Reading an antibody interface with Sphingobacterium TonB

The target is the energy transducer TonB from Sphingobacterium, possibly a single domain of it: MNEVFPEPPYGTNGFKNWVVKNYKIPMEARKAKVNGKLIITFTVGADGKLSNFQIAKDIGYQTGETLISLVRKSSPWKPGYQNGSAVKCGYTFPLSFSNGEIKLDNDTKRQR

The starting binder is an antibody Fv: VH: QITLKESGPTLVKPTQTLTLTCTVSGFSLTRFDVHWIRQPPGKALEWLGVIKKNGETDYNAAFMSRLTITKDNSKNQVVLTMNNMDPVDTATYYCARLSLLVDYLAYWGQGTLVTVSS VL: DIQMTQSPSSLSASVGDRVTITCKASQDIYVLLAWYQQKPGKAPKLLIYDARFRATGVPDRFSGSGYGTDFTFTISSLQPEDIATYFCQQYADDPYTFGQGTKLEIK

Binder residues are marked HC (heavy chain) or LC (light chain) and numbered sequentially along each chain; all others belong to TonB. Every structure and binding outcome here is a computer prediction, not a measurement.

The site combines strands and loops. The LC lies against TonB strand residues including Ile39, Thr41, Phe42 and Gly90, while the HC meets loop residues Glu3 and Gln82. Alongside runs TonB's basic tail, Lys109 to Arg112. Each variant is compared with the working design, the best so far.

LC Phe53, in CDR-L2, rests against TonB Thr41, Phe42 and Gly90. Is LC Phe53Tyr beneficial, detrimental or neutral?

Result: Strongly detrimental, as predicted binding goes. No reliable bound arrangement emerges. The added hydroxyl may be hard to accommodate where a plain ring fits.

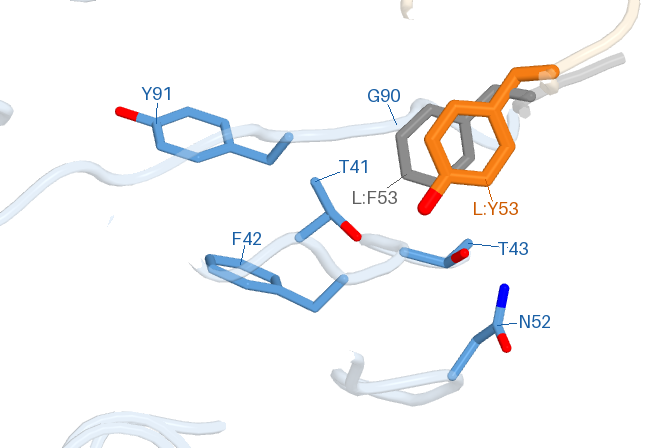
LC Phe53Tyr near TonB Thr41, Phe42 and Gly90, with the old side chain gray, the new one orange and target residues blue. The close-ups each come from a single predicted structure, whose polar contacts are dashed; the text goes by what most predictions agree on, which may be fewer bonds.

LC Leu32, in CDR-L1, has no lasting contact with TonB. How would you characterise binding after LC Leu32Asp?

Result: Impaired binding is predicted. The variant cannot be placed with confidence, so contacts offer no explanation, though partly burying a charge could be costly.

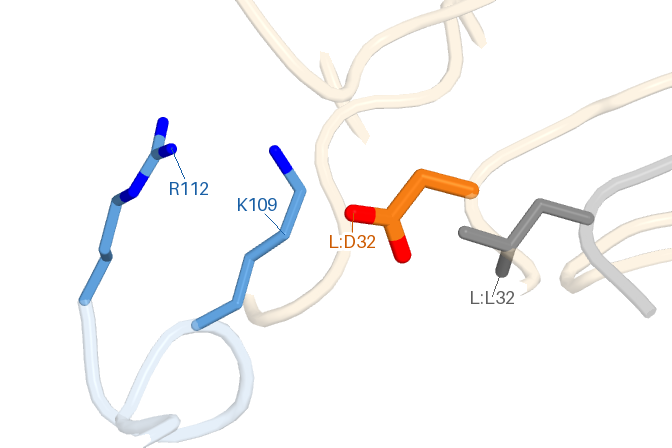
LC Leu32Asp with TonB Lys109 and Arg112.

LC Tyr30, in CDR-L1, leans on TonB Ile39. Does LC Tyr30Arg undermine what the working design does well?

Result: Yes, it is expected to undermine it severely, and the binding geometry becomes uncertain. Arginine's positive charge may be repelled by nearby TonB Lys37.

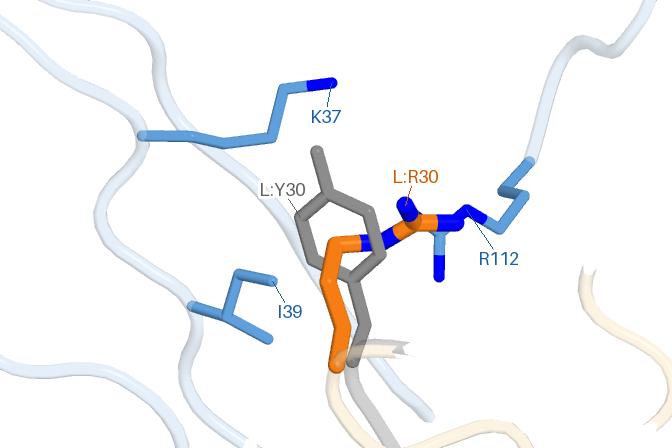
LC Tyr30Arg, overlaid on the working design's pose, with TonB Lys37, Ile39 and Arg112.

HC Arg31, in CDR-H1, touches TonB Met1. True or false: would HC Arg31Lys outperform the working design?

Result: False, the two are predicted to roughly tie. Lysine keeps the charge but loses the contact, suggesting that touching Met1 matters little. Arginine stays.

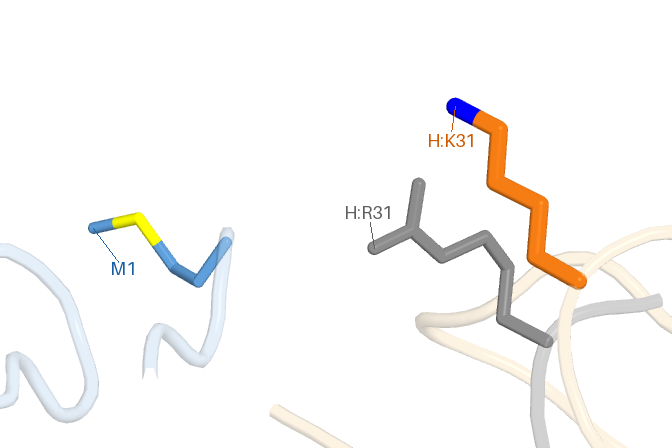
HC Arg31Lys beside TonB Met1.

LC Tyr91, in CDR-L3, has no consistent partner on TonB. How would you describe the impact of LC Tyr91Lys?

Result: Positive and large, in the prediction, so this becomes the working design. Lysine only grazes TonB Arg110, but the antibody shifts. HC Ser99 gains a hydrogen bond to Glu3 and HC Leu101 settles against Gln82, while HC Tyr104 leaves Cys89 and HC Leu105 leaves Glu3. The benefit probably comes from this repositioning, since lysine has no natural attraction to arginine.

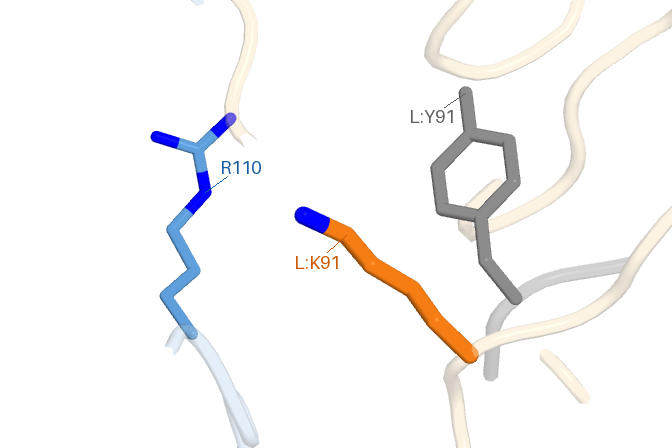
LC Tyr91Lys with TonB Arg110.

HC Asp33, in CDR-H1, makes no stable target contact. Which label suits HC Asp33Glu: beneficial, detrimental or neutral?

Result: Neutral, by computation. The longer side chain reaches TonB Arg112, but forms no salt bridge, which may be why it adds little. Aspartate stays.

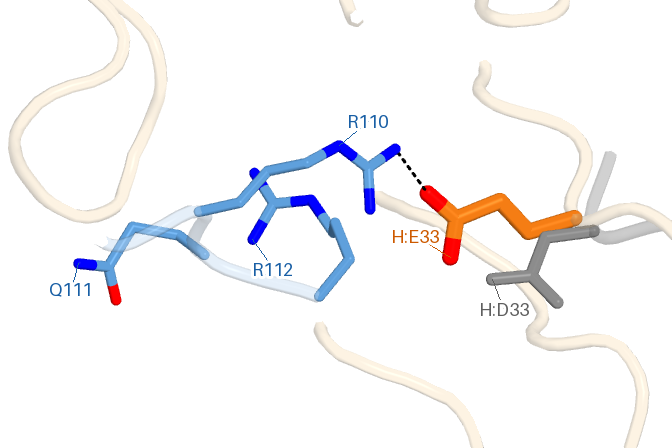
HC Asp33Glu near TonB Arg110, Gln111 and Arg112.

Neighbouring HC Phe32 also lacks a regular partner on TonB. What is the binding outcome of HC Phe32Val?

Result: Predicted binding is essentially unchanged. Valine does not engage the target either, so the ring seems dispensable for the interface. The mutation is not kept.

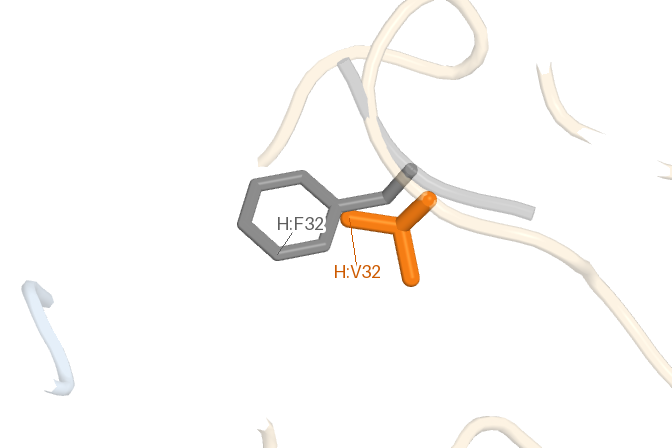
HC Phe32Val, with no TonB residue close enough to draw.

LC Phe53 still covers TonB Thr41, Phe42 and Gly90. Does LC Phe53Val undermine the working design's strengths?

Result: Yes, predicted binding falls sharply, with no dependable model of the complex. A short, branched side chain probably cannot span the surface that the flat ring covers.

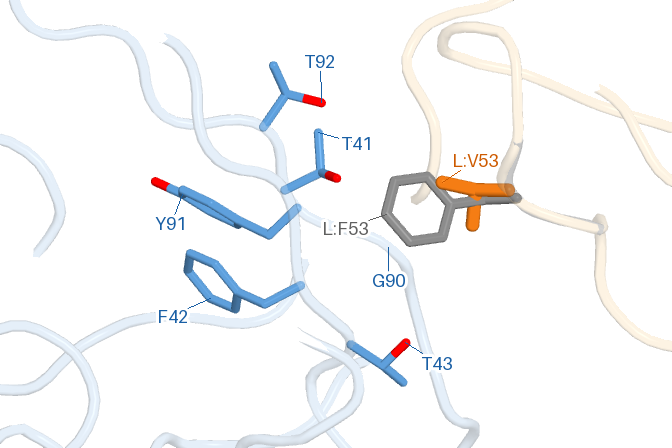
LC Phe53Val, overlaid on the working design's pose, with TonB Thr41, Phe42 and Gly90.

HC Leu98, in CDR-H3, sits against TonB Gln111. True or false: would HC Leu98His bind better than the working design?

Result: False, they are expected to be about level. Histidine gives up Gln111 and brushes Arg112, suggesting some tolerance beside the tail. Leucine stays.

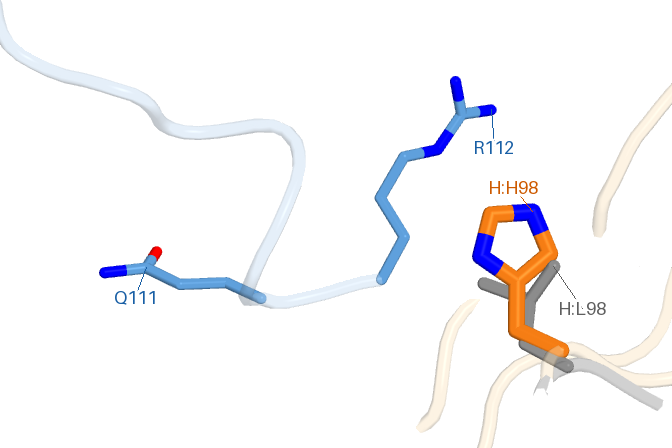
HC Leu98His with TonB Gln111 and Arg112.

LC Arg52, in CDR-L2, hydrogen bonds to the backbone of TonB Thr41 and Asn52 and the side chains of Thr41 and Gln54, and lies against Gln54. What impact does LC Arg52Thr have?

Result: Strongly negative, the prediction says. Threonine holds no lasting contact. LC Phe53 picks up TonB Tyr91, but LC Tyr49 loses its packing against Gly90 and LC Thr56 its hydrogen bond to Gln82. Arginine's reach and multiple hydrogen bond donors likely anchor this region.

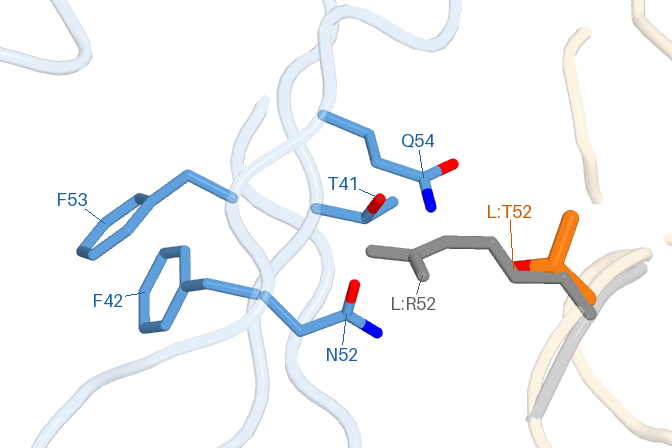
LC Arg52Thr near TonB Thr41, Asn52 and Gln54.

LC Tyr30 now contacts TonB Lys37 as well as Ile39. Would you label LC Tyr30Glu beneficial, detrimental or neutral?

Result: Beneficial in the model, and the mutation joins the working design. Glutamate keeps that packing and adds a salt bridge to Lys37. Elsewhere, HC Asp103 gains a hydrogen bond to the Gln111 backbone, while LC Arg52 loses its bond to the Thr41 backbone. Charge complementarity would explain both this gain and arginine's poor showing here.

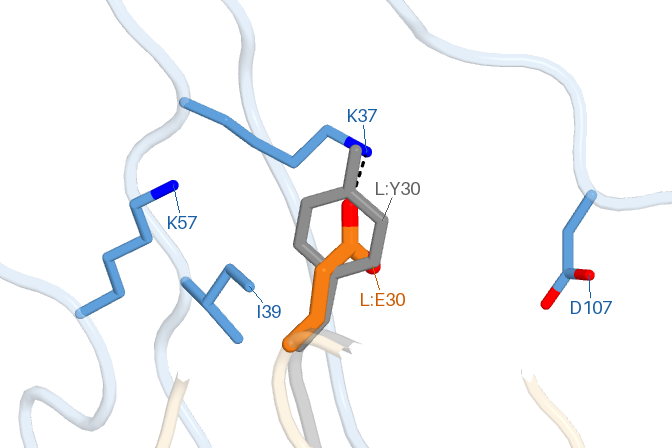
LC Tyr30Glu with TonB Lys37, Ile39 and Lys57.

HC Phe32 now lightly touches TonB Gln111. How would you characterise the outcome of HC Phe32Met?

Result: Computed binding is about the same. Flexible methionine fits against Gln111, and HC Leu101 reaches Gly80, yet added contacts need not bring a benefit. Phenylalanine stays.

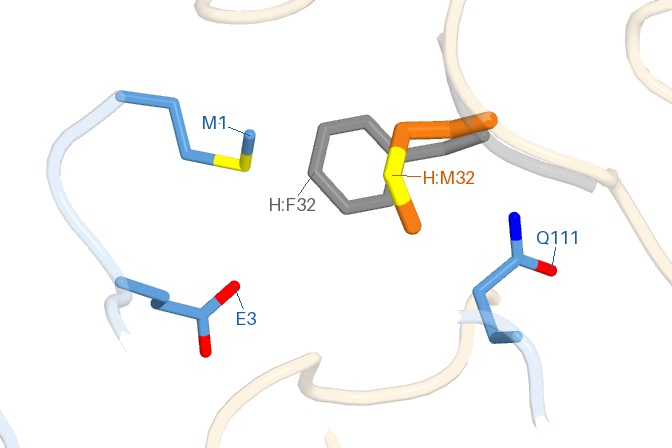
HC Phe32Met with TonB Met1, Glu3 and Gln111.

LC Phe53 remains against TonB Thr41, Phe42 and Gly90. Does LC Phe53Ser undermine the working design?

Result: Yes, by a large predicted margin. Serine merely skims Gly90. Although LC Arg52 gains contact with Ala56, it loses its hydrogen bond to Thr41; LC Glu30 also leaves Ile39, and HC Leu98 leaves Gln111. The ring appears to steady the wider interface.

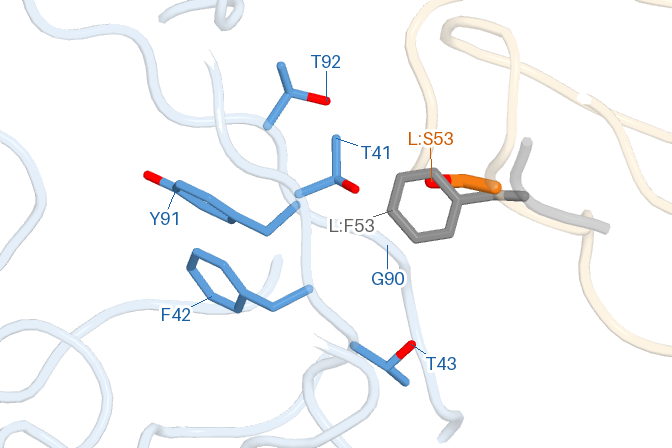
LC Phe53Ser near TonB Thr41, Phe42 and Gly90.

HC Val102, in CDR-H3, starts out against TonB Phe5 but now just brushes Arg110 and Arg112. True or false: would HC Val102Thr outperform the working design?

Result: True, it is predicted to do so, and it is carried forward. Threonine makes only glancing contact with Arg112. HC Leu101 leaves Val87, and LC Lys91 no longer sits close to the like-charged Arg110. Reduced repulsion may help, as may a polar group beside the charged tail, but the contacts do not settle the cause.

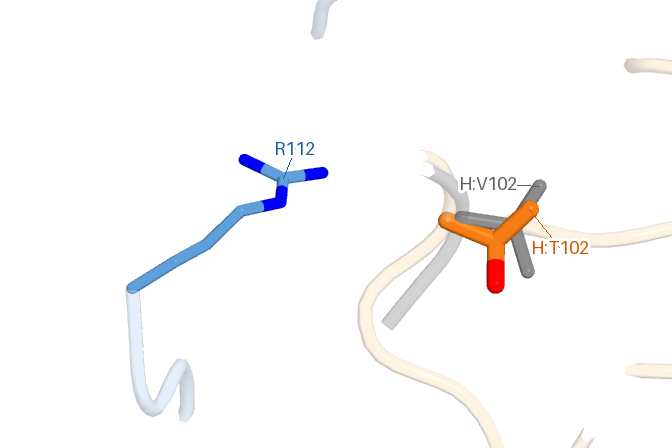
HC Val102Thr beside TonB Arg112.

In this updated design, LC Phe53 keeps its contacts with TonB Thr41, Phe42 and Gly90. How would you describe the impact of LC Phe53Tyr here?

Result: Negative, according to the prediction, so phenylalanine stays. This time tyrosine retains the packing and hydrogen bonds to the backbone of TonB Phe42 and Tyr91, while LC Arg52 adds packing against Thr41. These contacts do not explain the decline. Perhaps the new bonds fail to repay the cost of stripping water from the hydroxyl.

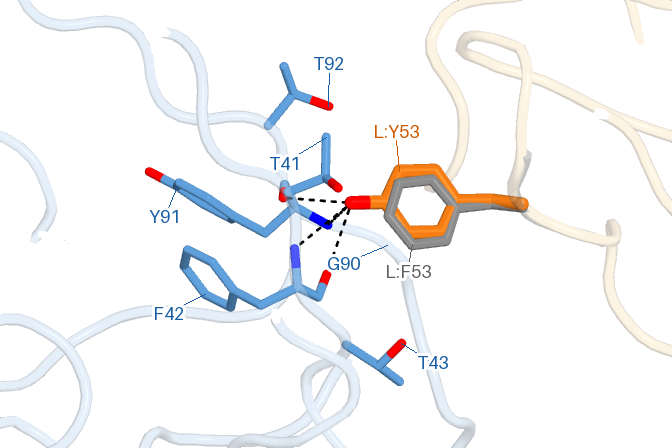
LC Phe53Tyr with TonB Thr41, Phe42, Gly90 and Tyr91.

The best design in the series carries LC Tyr30Glu/Tyr91Lys and HC Val102Thr, and is predicted to bind far better than the start, with a confidently modelled interface: VH: QITLKESGPTLVKPTQTLTLTCTVSGFSLTRFDVHWIRQPPGKALEWLGVIKKNGETDYNAAFMSRLTITKDNSKNQVVLTMNNMDPVDTATYYCARLSLLTDYLAYWGQGTLVTVSS VL: DIQMTQSPSSLSASVGDRVTITCKASQDIEVLLAWYQQKPGKAPKLLIYDARFRATGVPDRFSGSGYGTDFTFTISSLQPEDIATYFCQQKADDPYTFGQGTKLEIK

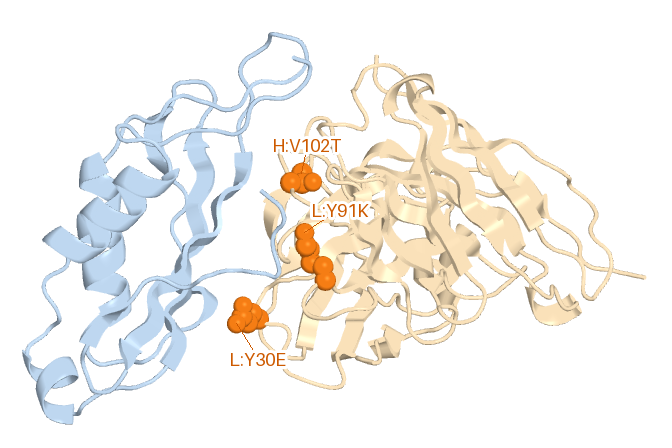
The final complex, with TonB pale blue, the antibody pale orange and the side chains that differ from the start as orange spheres.

Against TonB, the predictions favor a CDR-L2 anchored on the strands: phenylalanine at LC 53 over Thr41, Phe42 and Gly90, and arginine at LC 52 bonding to Thr41, Asn52 and Gln54. They also favor glutamate at LC 30 facing Lys37, lysine over tyrosine at LC 91, and threonine over valine at HC 102. In the final model, HC Arg97, HC Ser99 and HC Tyr107 hold TonB Glu3 through a salt bridge and hydrogen bonds, although no variant tests them.

The mutations tried at HC 31, 32, 33 and 98 make little predicted difference. The changes to avoid, on this evidence, are shrinking the LC 53 ring or giving it a hydroxyl, shortening LC 52 to threonine, placing a positive charge at LC 30, and putting aspartate at LC 32.